# Nanobody contacts on a Methylobacterium DUF6883 protein

A tyrosine on a strand of the target, within reach of both CDR1 and CDR3 of a nanobody, marked this site on a DUF6883 domain-containing protein from Methylobacterium. Around it lay basic and hydrophobic side chains and a helical patch. All structures and binding outcomes here were computed, with no affinity measurements to back them.

Target: MNPAKIVGYLLNLHHALGGPKAQFFLAFGFSVSDPETLGRAILDHAVPDHFAGRVVGKAGDIRLVYAGPIRTPDGRNPRIRTVWLAEAHNTARFITAYPDR

Starting nanobody: QVQLVESGGGLVQAGDSLTLSCAASGRTSSIYTMGWFRQHPGKEREFVASIDLSEGFTYYADSVKGRFTISRDDVKNMVYLQMNSLKPEDTAVYYCAAAGPGADIDDADDYNYWGQGTQVTVSS

Folding the sequences together gives this model.
Amino acid sequence: MNPAKIVGYLLNLHHALGGPKAQFFLAFGFSVSDPETLGRAILDHAVPDHFAGRVVGKAGDIRLVYAGPIRTPDGRNPRIRTVWLAEAHNTARFITAYPDR
Amino acid sequence: QVQLVESGGGLVQAGDSLTLSCAASGRTSSIYTMGWFRQHPGKEREFVASIDLSEGFTYYADSVKGRFTISRDDVKNMVYLQMNSLKPEDTAVYYCAAAGPGADIDDADDYNYWGQGTQVTVSS
């Protein structure tokens, strides 16, 4: 999928704040009591200037990788990667985030 | 092209500690995350812990948080799982796994490389 053709970025905050992924975000000052701040930060990270390429998942699915700083409440603004599943209808669904290498 | 070999499993009693080790070899520059999954009899593999290979952030399943610690030794290409306060419910085959970029850290289906598994049995 060409990222310029994406018409929507889908983010399930329960998924992003569920289990192990929450531990990553909480370490940078995000709070479970203010999930909209996390959601905005993740969505704002997936911009064309951060696009870093595509990877193919184990099942043959296409994943879009964005790399760059994310704005965090504690101000550290670390460089991270966000990963998005390319889906039908030119949409991308948030999968995960981790430190940029 | 990446090989993972676990060691350290065994039979212990409830309350004991055990350390699992995972040696990685091959083209390890292609992996971004290493972790541990476990499989209880008759069930699917479940996430236990993972560590990212750049900054060293650690991630834990709720059922093991506070009792298990994942760590790494970059010089030796080793990842360890220190398991404290073991319970009979921790009885499982433990698998070391590794993933390249883009993997969801707690989704076994996203991990490309797997060890053979090592049995941990915790008797009451």
């Amino acid at each position: 999928m060409n990222p310029a053709k994406i018409v929507g970025y889908l983010l399930n905050l329960h998924h992003a704040l569920g289990g192990p992924k929450a531990q990553f975000f909480l370490a940078f000052g995000f709070s479970v009591s203010d999930p909209e701040t996390l959601g905005r930060a993740i969505l704002d990270h997936a911009v064309p200037d951060h696009f870093a390429g595509r990877v193919v998942g184990k099942a043959g699915d296409i994943r879009l990788v964005y790399a760059g700083p994310i704005r965090t409440p504690d101000g550290r603004n670390p460089r991270i990667r966000t990963v998005w599943l390319a889906e039908a209808h030119n949409t991308a669904r948030f999968i995960t985030a981790y430190p940029d290498r | 092209q990446v090989q993972l070999v676990e060691s350290g499993g065994g039979l212990v009693q409830a309350g004991d500690s055990l350390t699992l080790s995972c040696a990685a070899s091959g083209r390890t520059s292609s992996i971004y995350t290493m972790g541990w999954f476990r499989q209880h009899p008759g069930k699917e593999r479940e996430f236990v812990a993972s560590i990212d290979l750049s900054e060293g952030f650690t991630y834990y399943a709720d059922s093991v948080k506070g009792r298990f610690t994942i760590s790494r030794d970059d010089v030796k290409n080793m990842v360890y799982l220190q398991m404290n306060s073991l319970k009979p419910e921790d009885t499982a085959v433990y698998y070391c796994a590794a993933a390249g970029p883009g993997a969801d850290i707690d989704d076994a289906d996203d991990y490309n490389y797997w060890g053979q598994g090592t049995q941990v049995t915790v008797s009451s």

Numbering ran sequentially along each chain, with no antibody scheme. Each candidate was made from the best design up to that point, called the parent.

## The helical patch and neighbouring strands

The first candidate carried F57Y+D104I. In CDR2, Phe57 had rested on target Phe24 and Ala27, while Asp104 in CDR3 had formed a salt bridge with target Lys21 and touched Ile95. The pair was predicted to be strongly deleterious. No reliable complex emerged; losing the charge pair may have mattered, but neither substitution was tested alone.

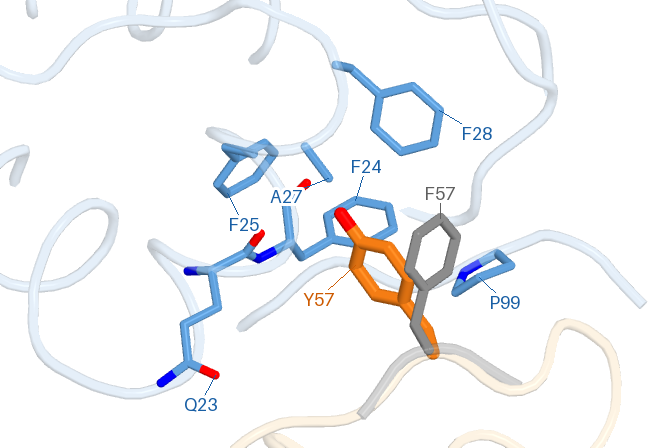
F57Y overlaid on the parent's pose near target Phe24, Ala27 and Phe28, with the old side chain gray, the new one orange and target residues blue. Throughout, dashed lines are the polar contacts of just the one model drawn; the text counts only contacts that most of the models share.

P101E+Y111Q changed two CDR3 residues: Pro101 had grazed target Val55 and Tyr98, and Tyr111 had just reached target Lys58. This candidate was predicted to bind far better and became the parent. Glu101 lay against target Val55, Arg81 and Tyr98, forming a salt bridge with the arginine and a hydrogen bond with the tyrosine. The Gln111 backbone bonded to target Lys58. Charge pairing plausibly contributed, although the two effects were not separated.

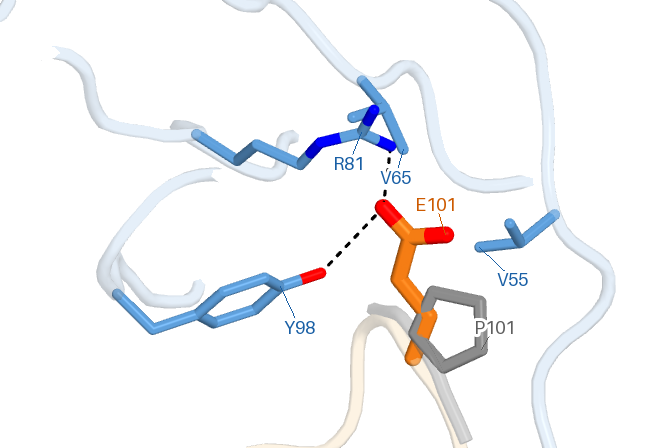
P101E beside target Val55, Arg81 and Tyr98.

Next came S29G+I105W. The backbone of Ser29 in CDR1 had bonded to target Arg101, and Ile105 in CDR3 had brushed target Pro20. The combination was predicted to be beneficial and was carried forward. Gly29 made no lasting contact, but Trp105 settled against target Pro20, Lys21 and Tyr98, with hydrogen bonds to Thr96 and the Ala97 backbone. An indole, offering a broad face and a polar NH, probably suited this space between helix and strand.

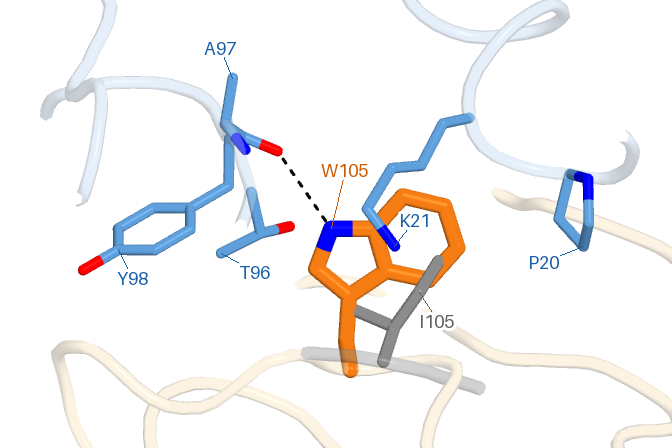
I105W among target Pro20, Lys21, Thr96, Ala97 and Tyr98.

## Around target Tyr98, Arg63 and Lys21

Before Y32D+G102P, Tyr32 in CDR1 had leaned on target Tyr98 and Arg101, and the backbone of Gly102 in CDR3 had hydrogen-bonded to target Arg63 and Tyr98. Predicted binding was much worse, and the nanobody could not be placed with confidence. Proline lacks a backbone NH and restricts loop shape, which may have disrupted those bonds, though an aromatic contact was also removed.

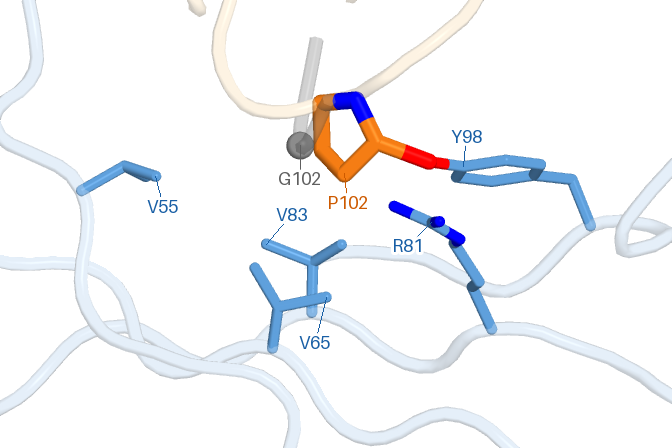
G102P near target Val55, Val65, Val83 and Tyr98.

G102S+D104S replaced the same glycine along with Asp104, which by now bonded to target Thr96 as well as Lys21. These serines were predicted to be highly deleterious. Ser102 touched target Val55 and kept the backbone bond to Arg63, but not to Tyr98. Ser104 offered target Lys21 only a hydrogen bond in place of a salt bridge. Either loss could have contributed.

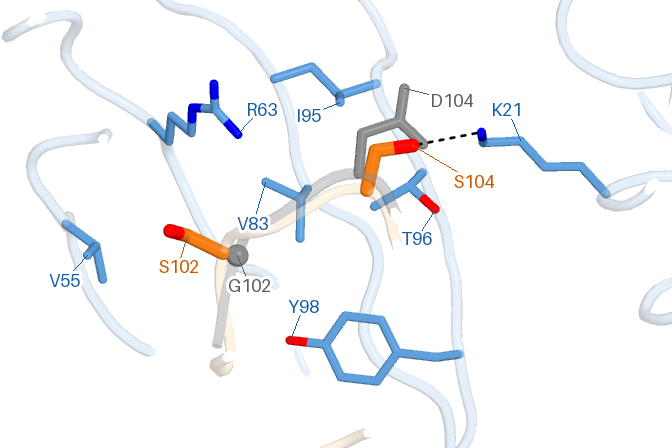
G102S+D104S with target Lys21, Arg63, Thr96 and Tyr98.

E101R+G102V exchanged the glutamate paired with target Arg81 and the adjacent, backbone-bonded glycine. The candidate was predicted to bind far worse and gave no trustworthy arrangement. Repulsion between arginines and crowding by valine were both plausible.

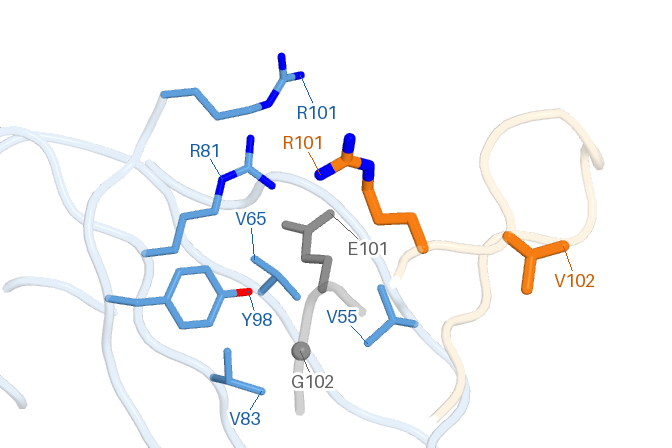
E101R+G102V overlaid on the parent's pose near target Val55, Arg81 and Tyr98.

G102V alone altered just the residue linking target Arg63 and Tyr98. It was predicted to be strongly deleterious by itself. Val102 contacted target Val55 and Arg63 and retained the Arg63 bond, but the backbone bond to Tyr98 passed to binder Glu101, which stopped packing against target Arg81. The loop had apparently shifted to accommodate a side chain.

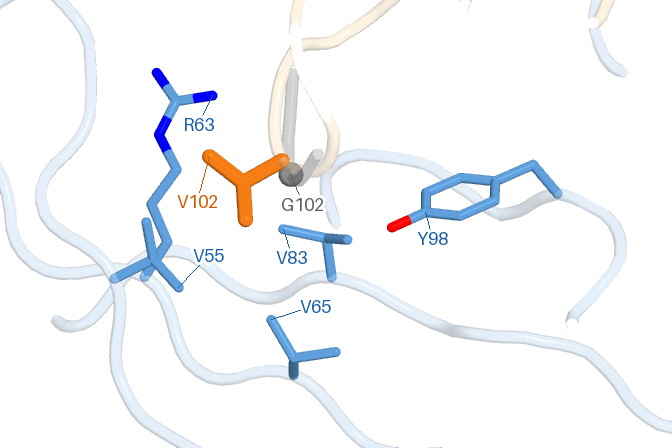
G102V beside target Val55, Arg63 and Tyr98.

D104L+W105D replaced the aspartate paired with target Lys21 and the tryptophan spanning target Pro20 and Tyr98. Much worse binding was predicted, with no dependable complex. Moving the acid along by one position probably could not make up for removing both the original salt bridge and the ring.

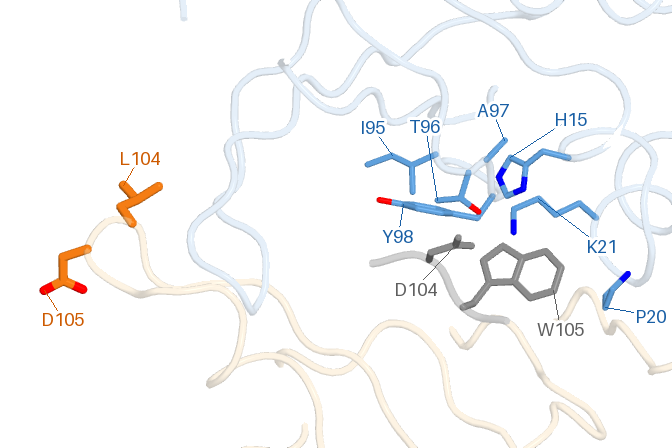
D104L+W105D overlaid on the parent's pose near target Pro20, Lys21, Ile95 and Tyr98.

## The target's C-terminal end and Arg81 patch

D52S shortened a CDR2 residue that had sat against target Pro99. The substitution was predicted to be neutral and was not kept. Ser52 touched the same proline, suggesting that this contact needed no charge.

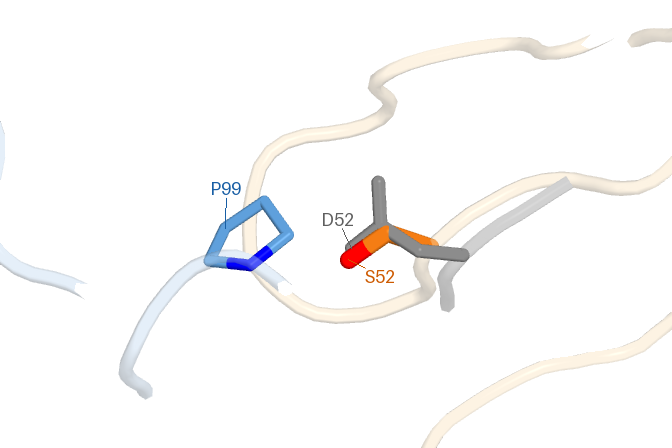
D52S next to target Pro99.

In E101L+Q111Y, the outgoing glutamate had paired with target Arg81, and the glutamine's backbone had bonded to target Lys58. The result was predicted to bind much worse. The restored Tyr111 preserved that backbone bond, while Leu101 met target Val55 and Arg81 without a charge. The missing salt bridge was therefore the likelier cause.

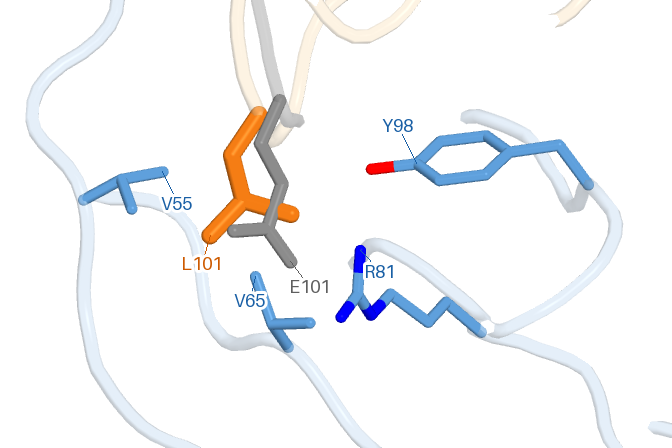
E101L with target Val55, Val65, Arg81 and Tyr98.

G102M put a long, flexible side chain where glycine had bonded to target Arg63 and Tyr98. It was predicted to be severely deleterious, leaving no credible binding geometry. Since unbranched methionine fared like branched valine, lack of room seemed the simplest explanation.

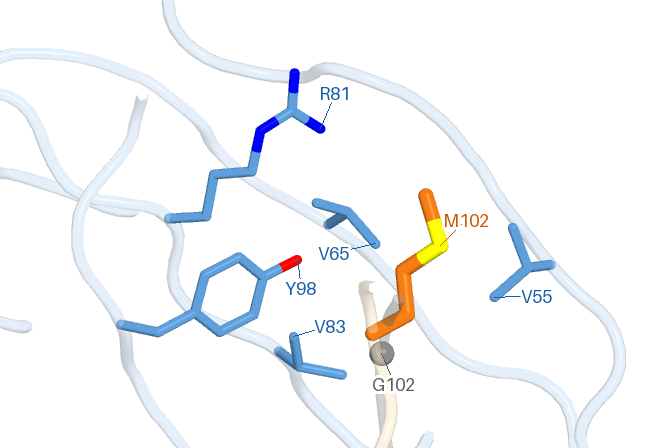
G102M near target Val55, Val65, Val83 and Tyr98.

E101Y+G102M combined that methionine with a tyrosine in place of the acid facing target Arg81. Again the candidate was predicted to bind far worse, and its placement was uncertain. Methionine alone had sufficed for such a drop, so little could be inferred about the tyrosine.

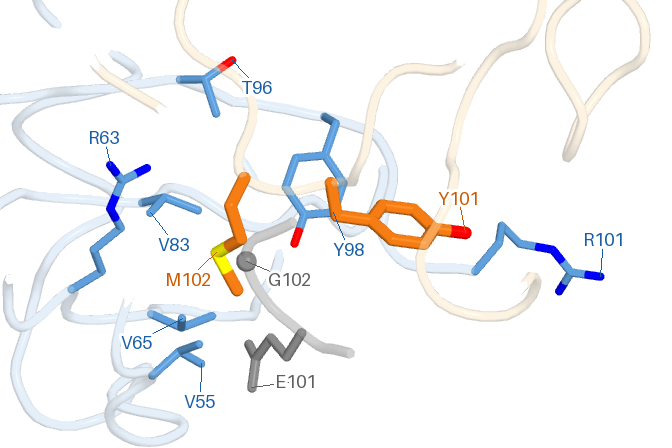
E101Y+G102M among target Val55, Arg63 and Tyr98.

D52E+S54D altered CDR2, where Asp52 had touched target Pro99 and Ser54 had touched target Arg101. The pair was predicted to be deleterious. Asp54 gained a salt bridge to that arginine, but binder Glu52 and Glu55 both lost hold of target Pro99, and binder Phe57 left target Phe28. The lost packing may have outweighed the new charge pair.

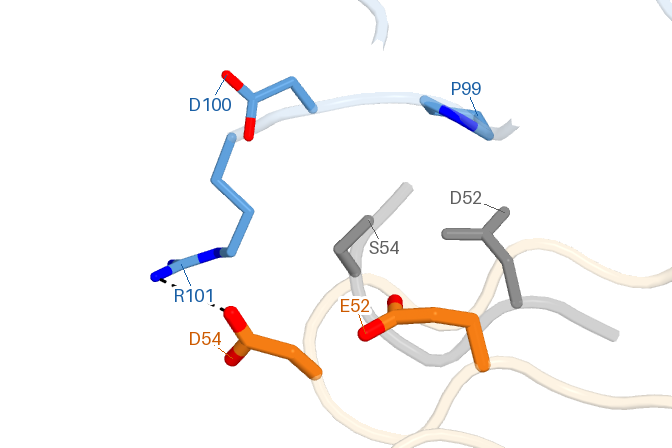
D52E+S54D beside target Pro99, Asp100 and Arg101.

## The nanobody's aromatic contacts

F57I+W105S removed two rings: Phe57 had by then rested on target Phe28 and Pro99, and Trp105 on target Pro20, Lys21 and Tyr98. Binding was predicted to be far worse. Ile57 reached only target Pro99, Ser105 merely hydrogen-bonded to target Lys21, and binder Asp106 lost its salt bridge to that lysine. The smaller side chains presumably left the surface poorly filled.

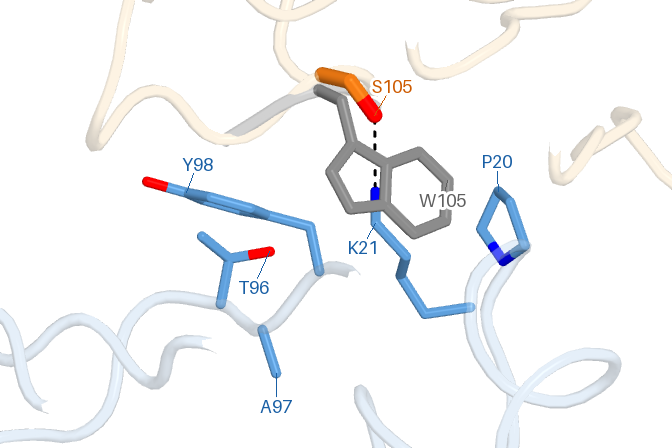
W105S with target Pro20, Lys21, Thr96 and Tyr98.

G102L+W105S changed the glycine and tryptophan that had both contacted target Tyr98. Together the substitutions were predicted to be highly deleterious, and no convincing complex formed in the model. Added bulk at one position and a gap at the other could each have been responsible.

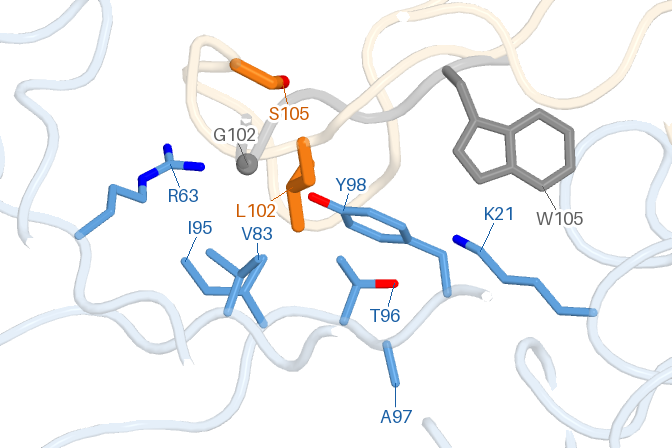
G102L+W105S near target Lys21, Arg63, Thr96 and Tyr98.

E101F+W105S placed a ring where glutamate had paired with target Arg81 and removed the one beside target Pro20. This candidate was predicted to bind much worse. Phe101 lay against target Val55, Val65, Arg81 and Tyr98, while Ser105 again bonded only to target Lys21. Broader hydrophobic contact apparently did not compensate for losing the salt bridge and indole together.

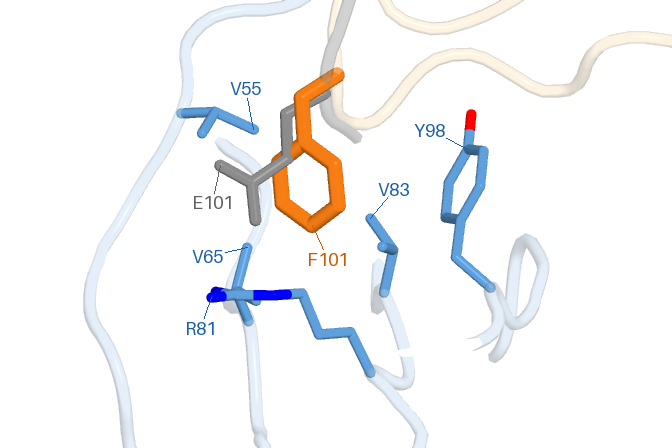
E101F among target Val55, Val65, Arg81 and Tyr98.

Y32H substituted a smaller ring for the CDR1 tyrosine that had touched target Tyr98 and Arg101. It was predicted to be beneficial and was retained. His32 kept only the Tyr98 contact. Elsewhere, binder Glu101 gained a hydrogen bond to target Tyr98, and binder Tyr59 and Asp106 gained packing against target Gln23 and Lys21, respectively. The histidine's own contacts did not explain the gain; it may have let neighbouring loops settle more closely.

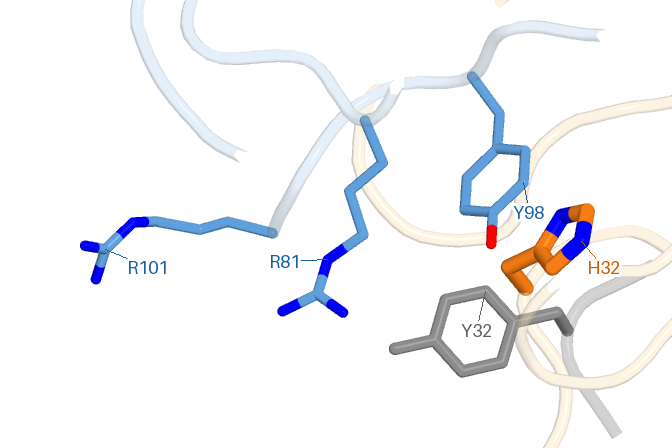
Y32H beside target Arg81, Tyr98 and Arg101.

## The whole interface

The best design carried S29G+Y32H+P101E+I105W+Y111Q. It was predicted to bind far better than the starting nanobody, with a confidently modelled interface.

Final nanobody: QVQLVESGGGLVQAGDSLTLSCAASGRTGSIHTMGWFRQHPGKEREFVASIDLSEGFTYYADSVKGRFTISRDDVKNMVYLQMNSLKPEDTAVYYCAAAGEGADWDDADDQNYWGQGTQVTVSS

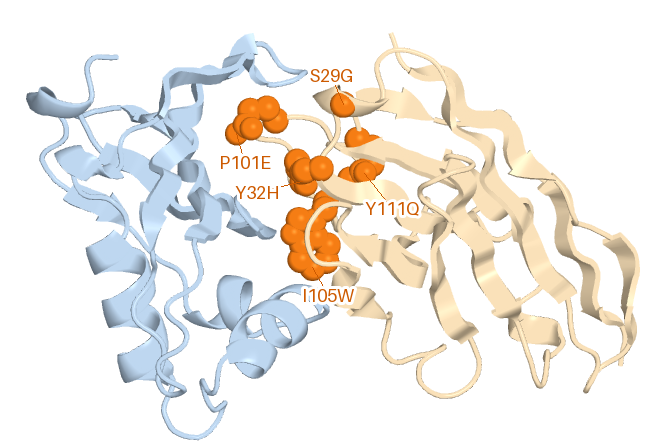
The final complex, with the target pale blue, the nanobody pale orange and side chains differing from the start as orange spheres.

The predictions favored an acidic CDR3 matched to the target's basic residues: binder Glu101 with target Arg81, Asp104 and Asp106 with target Lys21, and Asp110 with target Arg63. They also favored glycine at binder position 102, bonding through its backbone to target Arg63 and Tyr98, and a large aromatic hydrogen-bond donor at 105. Outside CDR3, histidine was preferred to tyrosine at 32, Phe57 covered target Phe28 and Pro99, and position 52 accepted aspartate or serine.

The clearest thing to avoid was a side chain at binder position 102. Removing the acids at 101 or 104, shrinking Trp105, or trading CDR2 packing for another salt bridge was also disfavored, although that evidence came only from paired substitutions.